Changing a nanobody against an HPt domain protein

The target is an HPt domain-containing protein from Sphingomonadales.

Target sequence: MSAPMVPIDLARVAEVLDMLGEEVEALGRQLCTDPALVATFMNELQAIDRIAQHQHALASLLRADCMTSAVNSLGLEELAQRLRAHC

Starting nanobody, numbered sequentially like the target: QVQLQESGGGLVQAGGSLRLSCAASERTFSEYNMGWFRQGPGKEREFAAAIRRSGGYTYYADSVKGRFTISRDNDKNTVYLQMNSLKPDDTAVYYCAAGENWFFLIVGLEGFIDYWGQGTQVTVSS

A model of the two together, with the target as the first chain:
């Protein structure tokens, strides 16, 4: 940490989460170029997809004005249930 | 099982716009990622655009990026493809596709994609 700490900007945290999700998606795309890997690791590829989807959903929540409305709009019921206690 | 029906195809002049729709028959539509593929004359079917089931995240083939926009309305069980600045090379049969796995759509692994529509013809003339 070579610079003074500034208050955490939730929009920048959301940006980092989206960047991580994009990196996970890039990995998933690369693995899917090999049909033998797809046939062997179908479940793992589905997990990689779910991780990226959750990272993007969390980024969307951090950008929202009201997390209650955003949680209910996620389309990811498992994640929404985990988060509902905050709004 | 999901049934997909495309509409909105037709003849349009180069530089014009067209909006395709794909209606799904199932209440669980919101659980599927949706995509559009296209097959030009004498060519293999290729990926064009996809949108995650959450609706906020999209992926486009380089050949359509900036000109096409995919969107979805989960209340209407419908996915859309807005096609702007159309070129003769965009002439193709456009297919709607649905899948639970995002990567199978965006890489275009057709054997792993769960559902396909029957296609709608788009013809772009000079």
């Amino acid at each position: 940490m070579s610079a003074p700490m500034v208050p955490i900007d939730l929009a920048r945290v959301a940006e980092v989460l989206d960047m991580l999700g994009e990196e996970v998606e890039a990995l998933g795309r690369q693995l899917c170029t090999d049909p033998a890997l797809v046939a062997t690791f179908m479940n793992e590829l589905q997990a990689i997809d779910r991780i990226a989807q959750h990272q993007h959903a969390l980024a969307s929540l951090l950008r929202a004005d009201c997390m209650t409305s955003a949680v209910n709009s996620l389309g990811l019921e498992e994640l929404a249930q985990r988060l509902r206690a905050h709004c | 099982q999901v049934q997909l029906q495309e509409s909105g195809g037709g003849l349009v002049q180069a530089g014009g716009s067209l909006r395709l729709s794909c209606a799904a028959s199932e209440r669980t539509f919101s659980e599927y990622n949706m995509g559009w593929f296209r097959q030009g004359p004498g060519k293999e079917r290729e990926f064009a655009a996809a949108i995650r089931r959450s609706g906020g995240y999209t992926y486009y083939a380089d050949s359509v990026k900036g000109r096409f926009t995919i969107s979805r309305d989960n209340d209407k069980n419908t996915v859309y493809l807005q096609m702007n600045s159309l070129k003769p090379d965009d002439t193709a049969v456009y297919y709607c596709a649905a899948g639970e796995n995002w990567f199978f759509l965006i890489v275009g692994l057709e054997g792993f994609i769960d559902y396909w529509g029957q296609g709608t013809q788009v013809t772009v003339s000079s």

All structures and effects on binding described here are computed, not measured.

1. What happens on changing the nanobody's tyrosine 57 to histidine and tyrosine 59 to asparagine in CDR2, along with leucine 109 to aspartate in CDR3? Computed binding goes down from the starting design, our first reference. Tyr57 hydrogen-bonds to the target's Asp18 and His56, Tyr59 lies against its Arg29, and Leu109 covers its Cys32 and Val38. The mutant has no reliable placement. A charge on that nonpolar patch could be costly, but the three effects cannot be separated.

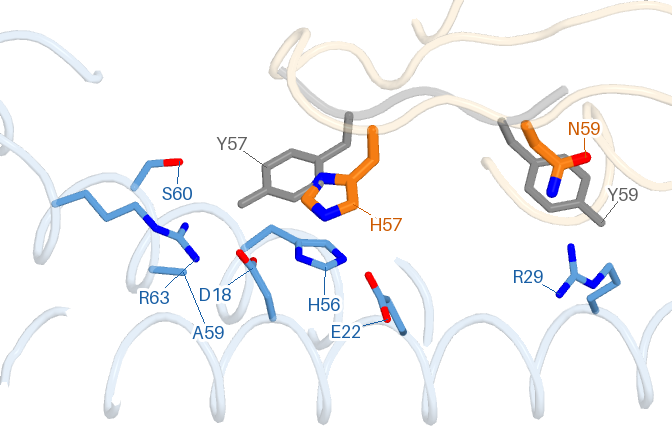
Tyrosine 57 to histidine and tyrosine 59 to asparagine near the target's Asp18, Arg29 and His56, with old side chains gray, new ones orange and target residues blue. Here and below, any dashes link polar atoms that lie close in one sampled model; the text counts only contacts that most of the models share.

2. What does tyrosine 57 to arginine do alone? The modelled interaction gets stronger, and this mutant becomes the reference. Arg57 gives up tyrosine's contact with the target's Asp18 but still touches and hydrogen-bonds to His56, while the nanobody's Ser54 gains contact with the target's Gly75. A flexible, positive side chain may suit this acidic neighborhood.

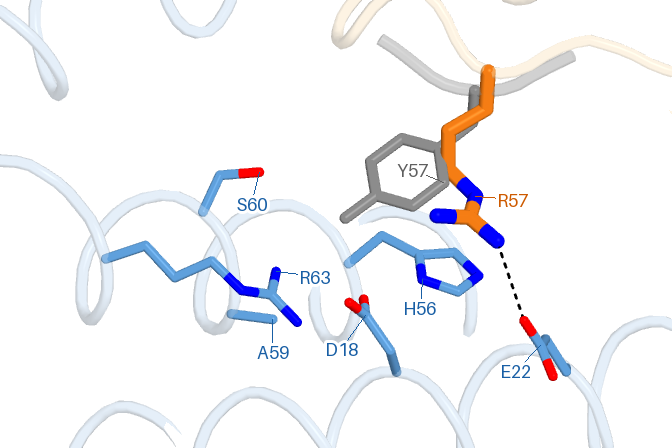
Tyrosine 57 to arginine, with the target's Asp18, Glu22 and His56.

3. How does isoleucine 106 to leucine, in CDR3, compare? The mutant is predicted to bind more weakly. Ile106 rests against the target's Arg29, whereas leucine leaves the complex without a dependable pose. The change only moves a branch in the side chain, and the contacts do not explain its cost.

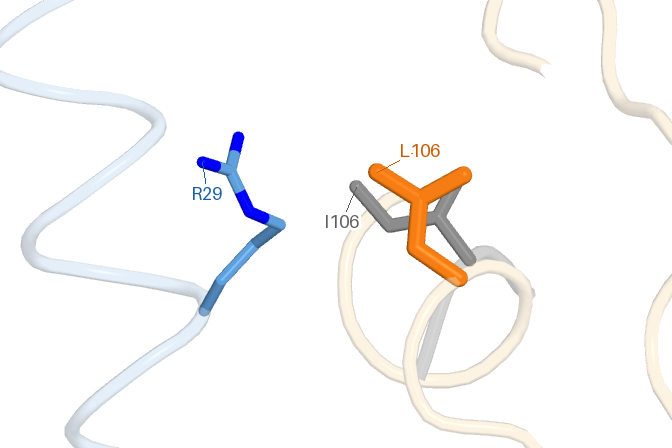
Isoleucine 106 to leucine, beside the target's Arg29.

4. What follows from valine 107 to glycine, one position along? Predicted affinity is lower. Val107 touches the target's Arg29 and Cys32, and glycine, having no side chain, makes no lasting contact. In this version of the loop, apparently nothing makes up for the lost packing.

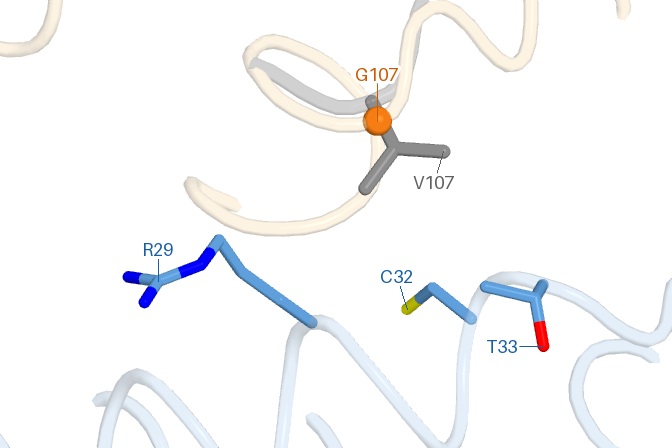
Valine 107 to glycine, with the target's Arg29, Cys32 and Thr33.

5. What is the effect of leucine 109 to phenylalanine? Computed binding goes down. Leu109 fits against the target's Cys32 and Val38, but the mutant cannot be placed with confidence. Both side chains are hydrophobic, so the ring may simply be too bulky among its present neighbors.

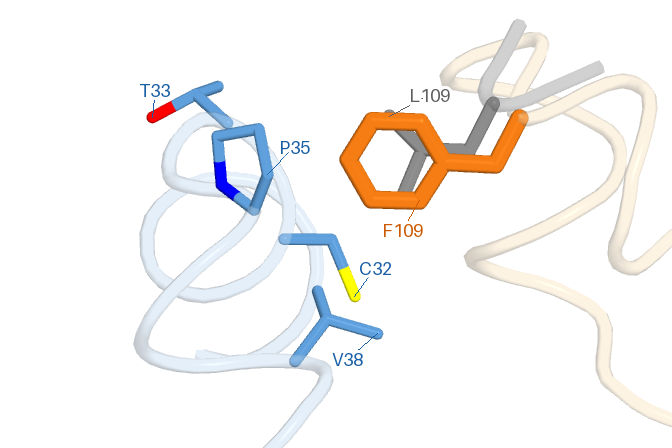
Leucine 109 to phenylalanine, near the target's Cys32, Pro35 and Val38.

6. What if leucine 109 to phenylalanine comes with phenylalanine 112 to isoleucine, also in CDR3? The modelled interaction gets weaker. In the reference, both residues touch the target's Val38, and Phe112 also reaches its Met42. The mutant's pose is uncertain, so shrinking residue 112 does not appear to accommodate the ring at 109.

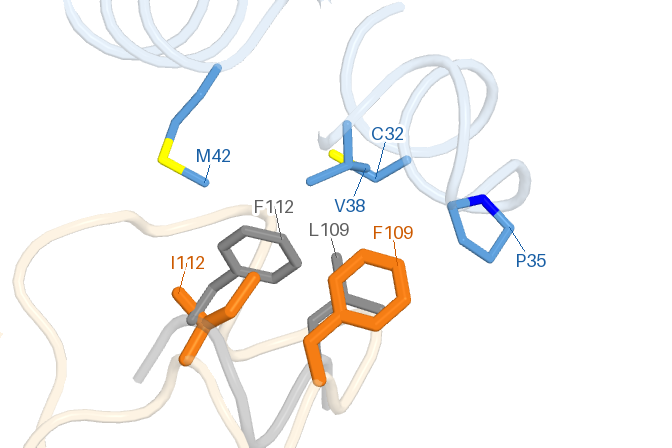
Leucine 109 to phenylalanine and phenylalanine 112 to isoleucine, with the target's Cys32, Val38 and Met42.

7. How do phenylalanine 103 to valine and valine 107 to threonine fare together in CDR3? Predicted affinity is lower. Phe103 spans the target's Glu25, Gly28, Arg29, Cys32, Ile48 and Asp49. The smaller valine hydrogen-bonds to Asp49 through its backbone but misses Cys32 and Ile48, and Thr107 keeps Cys32 while losing Arg29. The nanobody's Arg57 gains a salt bridge to Glu25 as its Arg52 loses one to Asp49. The new polar contacts seem not to repay these losses.

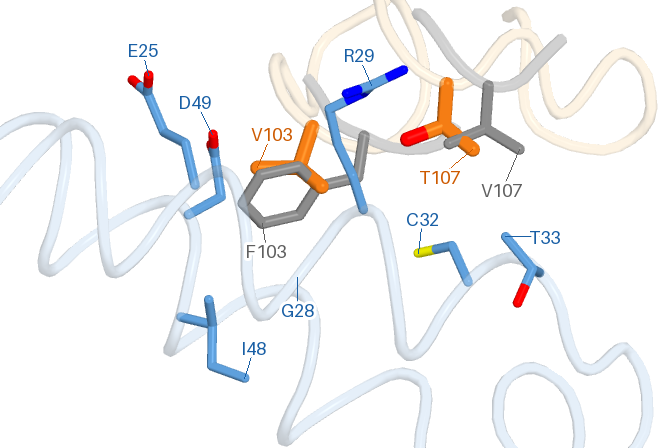
Phenylalanine 103 to valine and valine 107 to threonine, with the target's Arg29, Cys32, Ile48 and Asp49.

8. Where does leucine 109 to tyrosine lead? This mutant is predicted to bind more weakly. Tyr109 keeps leucine's contacts with the target's Cys32 and Val38 and adds a hydrogen bond to the Cys32 backbone. However, the nanobody's Val107 comes away from both Arg29 and Cys32, suggesting that the ring crowds its neighbor.

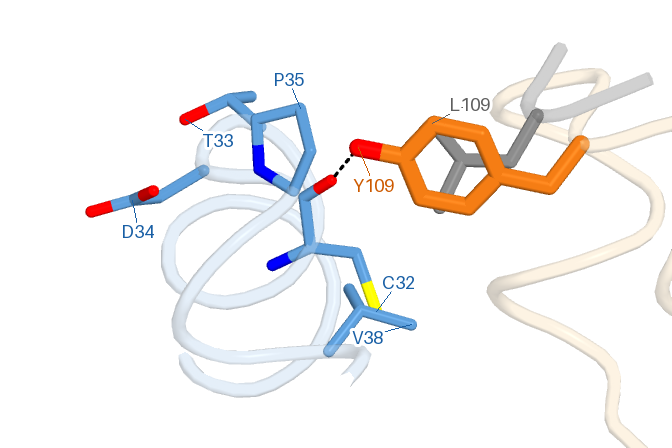
Leucine 109 to tyrosine, with the target's Cys32, Thr33 and Val38.

9. What does phenylalanine 103 to arginine do? Computed binding goes down sharply. The ring's broad contact across the target's helices gives way to a complex with no trustworthy pose. Although the target's Glu25 and Asp49 border the site, it also includes Gly28, Cys32 and Ile48, where burying a charge is probably expensive.

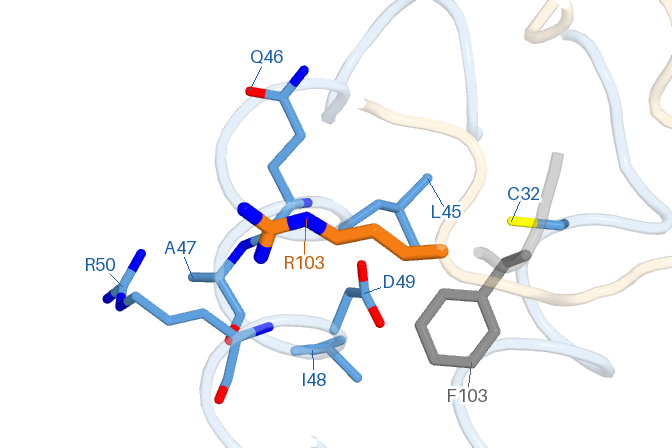
Phenylalanine 103 to arginine, with the mutant laid onto the reference's pose near the target's Cys32, Ile48 and Asp49.

10. What comes of serine 54 to threonine, in CDR2? Predicted affinity is about the same, and the reference stays. Either side chain touches the target's Gly75, so the added methyl group seems to matter little. The nanobody's Arg53 gains a hydrogen bond to the Gly75 backbone and its Arg57 a salt bridge to the target's Asp18, without a net benefit.

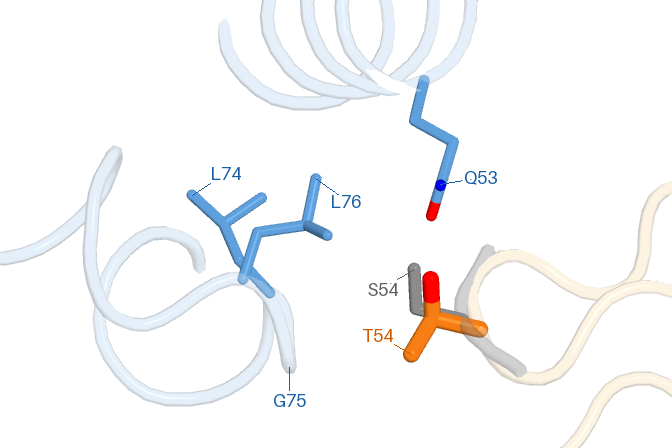
Serine 54 to threonine, with the target's Gln53, Gly75 and Leu76.

11. What about arginine 52 to histidine in CDR2, with glycine 99 to alanine in CDR3? The mutant is predicted to bind more tightly and becomes the reference. Arg52 forms salt bridges with the target's Glu25 and Asp49; His52 instead hydrogen-bonds to Asp49 and still touches Gln53. The nanobody's Trp102 now hydrogen-bonds to Glu25, and its Phe103 reaches the target's Leu45. Residue 99 makes no stable target contact in either form, though alanine might stiffen the loop. Either change could be responsible.

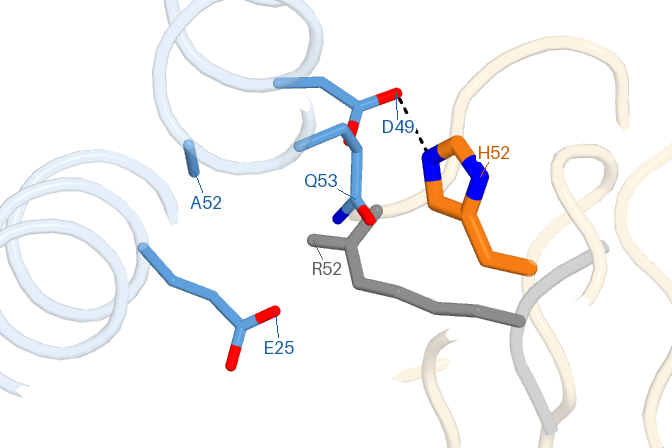
Arginine 52 to histidine, with the target's Glu25, Asp49 and Gln53.

12. What happens with arginine 57 to tyrosine plus phenylalanine 104 to methionine, in CDR3? The modelled interaction gets much weaker. In the current reference, Arg57 pairs with the target's Glu25 and contacts Gln53 and His56, while Phe104 lies on its Val38 and Met42. The mutant has no convincing pose. Losing the positive charge fits the second mutant's lesson, but methionine may contribute too.

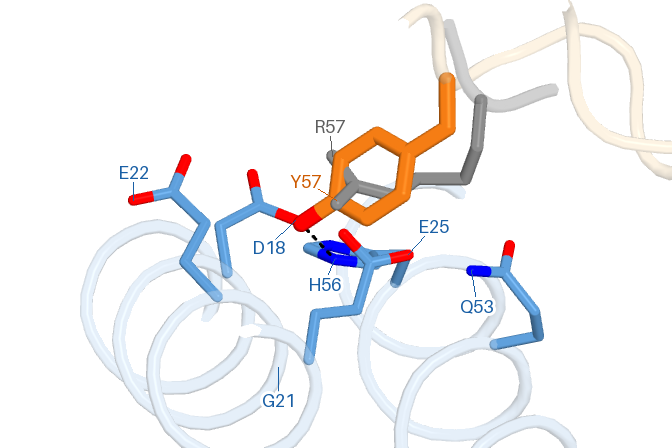
Arginine 57 to tyrosine, with the target's Glu25, Gln53 and His56.

13. How does phenylalanine 103 to leucine fare alongside isoleucine 106 to leucine? Predicted affinity is far lower. Phe103 reaches from the target's Glu25 across to Leu45 and Ile48, and Ile106 touches Glu25 and Arg29; the mutant cannot be positioned reliably. Leucine may fill the ring's site poorly, although the change at 106 was also unfavorable alone.

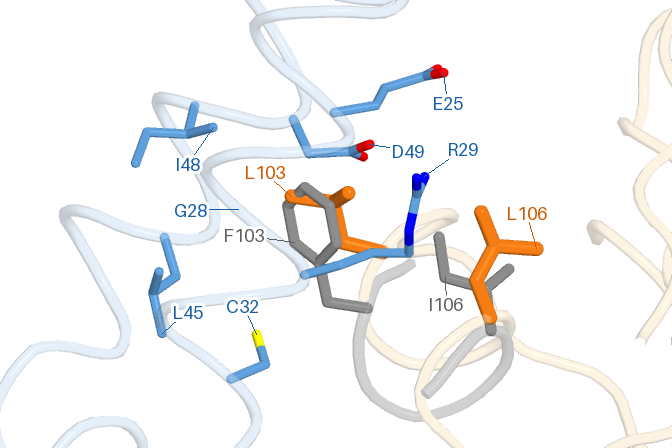
Phenylalanine 103 to leucine and isoleucine 106 to leucine, with the target's Glu25, Arg29, Leu45 and Ile48.

14. And phenylalanine 104 to alanine alongside isoleucine 106 to leucine? Computed binding goes up, and both changes enter the reference. Ala104 gives up the ring's contacts with the target's Val38 and Met42 and only grazes Cys32. Leu106 keeps Arg29 but loses Glu25. Meanwhile, the nanobody's Asn101 reaches Met42, and its Leu109 and Phe112 meet the target's Pro35. Removing the ring may let the loop settle differently, though alanine is never tested alone.

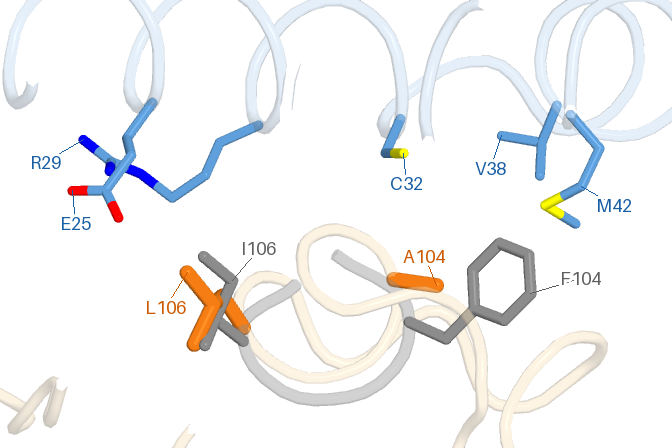
Phenylalanine 104 to alanine and isoleucine 106 to leucine, with the target's Arg29, Cys32, Val38 and Met42.

15. What results from histidine 52 to arginine with leucine 109 to phenylalanine? The mutant is predicted to bind much more weakly. Arg52 replaces histidine's hydrogen bond with salt bridges to the target's Glu25 and Asp49. Phe109 keeps leucine's contact with the target's Pro35 but loses Val38, and the nanobody's Val107 comes off Arg29. As with tyrosine, a ring at 109 may conflict with Val107.

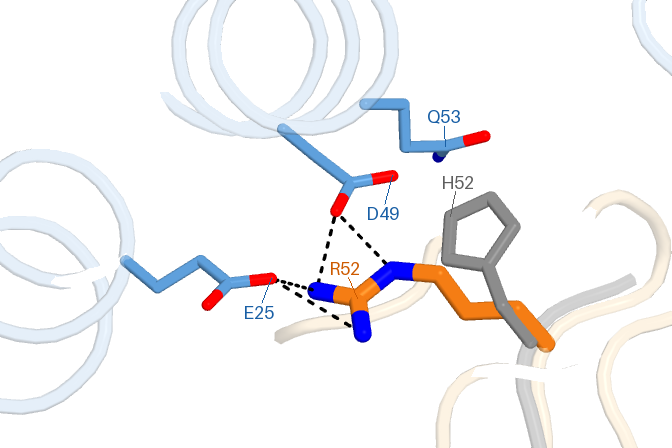
Histidine 52 to arginine, with the target's Glu25, Asp49 and Gln53.

16. What do phenylalanine 103 to tyrosine and valine 107 to glutamate do? The modelled interaction gets weaker. Tyr103 retains the ring's contacts except the target's Leu45. Glu107 gains a salt bridge to the target's Arg29 but loses Cys32, and the nanobody's Leu109 shifts from Pro35 and Val38 onto Cys32. The added polarity seems to cost more in packing than the charge pair returns.

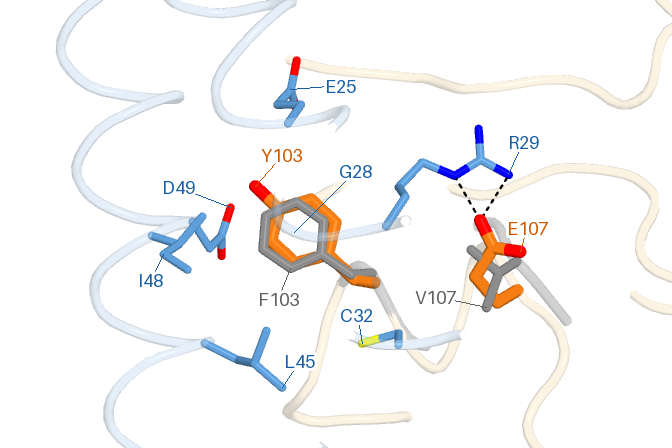
Phenylalanine 103 to tyrosine and valine 107 to glutamate, with the target's Arg29, Cys32 and Leu45.

17. What if histidine 52 to arginine, valine 107 to glycine and leucine 109 to phenylalanine come together? Predicted affinity is higher, and this mutant becomes the reference. Arg52 again bridges to the target's Glu25 and Asp49. Gly107 loses valine's contact with Arg29 and just brushes Cys32, while Phe109 trades the target's Val38 for Thr33 and keeps Pro35. The nanobody's Asn101 gains a hydrogen bond to the target's Met42 backbone. Only Gly107 distinguishes this from mutant 15, so glycine makes the difference in this setting, despite its cost in mutant 4. It probably gives the ring room or lets the loop bend.

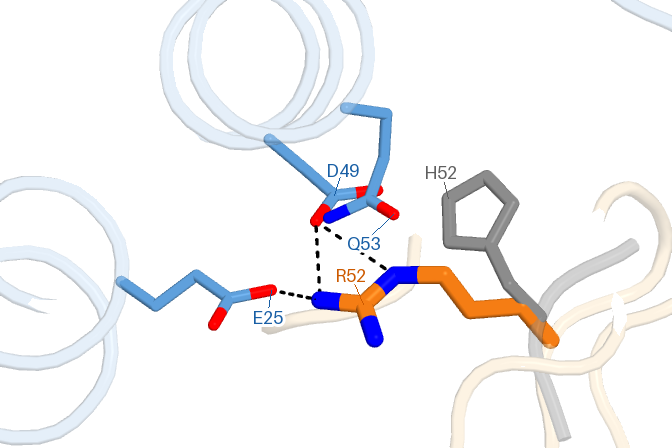
Histidine 52 to arginine, shown against the target's Glu25, Asp49 and Gln53.

Mutant 17 is the best design overall. It keeps Arg57, Ala99, Ala104, Leu106, Gly107 and Phe109, with residue 52 back to arginine. It is predicted to bind far more tightly than the starting design, although confidence in its modelled interface is only moderate.

Final sequence: QVQLQESGGGLVQAGGSLRLSCAASERTFSEYNMGWFRQGPGKEREFAAAIRRSGGRTYYADSVKGRFTISRDNDKNTVYLQMNSLKPDDTAVYYCAAAENWFALLGGFEGFIDYWGQGTQVTVSS

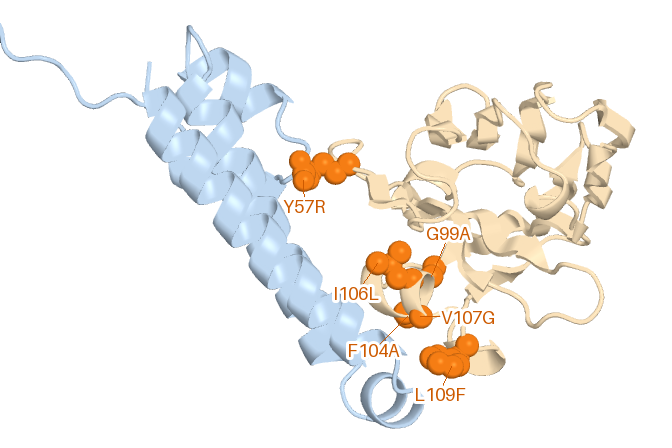
The whole final complex, with the target pale blue, the nanobody pale orange and side chains that differ from the start as orange spheres.

What does this target want from a binder? The predictions favor phenylalanine at nanobody position 103, set among the target's Gly28, Arg29, Cys32, Leu45 and Ile48; every mutant replacing it fares worse. In CDR2 they favor arginine at 57 against the target's His56, and arginine or histidine at 52 facing its Asp49, depending on the accompanying changes. The nanobody's Tyr59 and Leu106 cover the target's Arg29, while Phe109 and Phe112 supply hydrophobic contact around its Pro35 and Val38.

The predictions also favor small residues in the right company: alanine at 104 with leucine at 106, and glycine at 107 with phenylalanine at 109. They argue against a charge at 103, a ring at 109 while valine remains at 107, and giving up nonpolar packing for an extra hydrogen bond or salt bridge.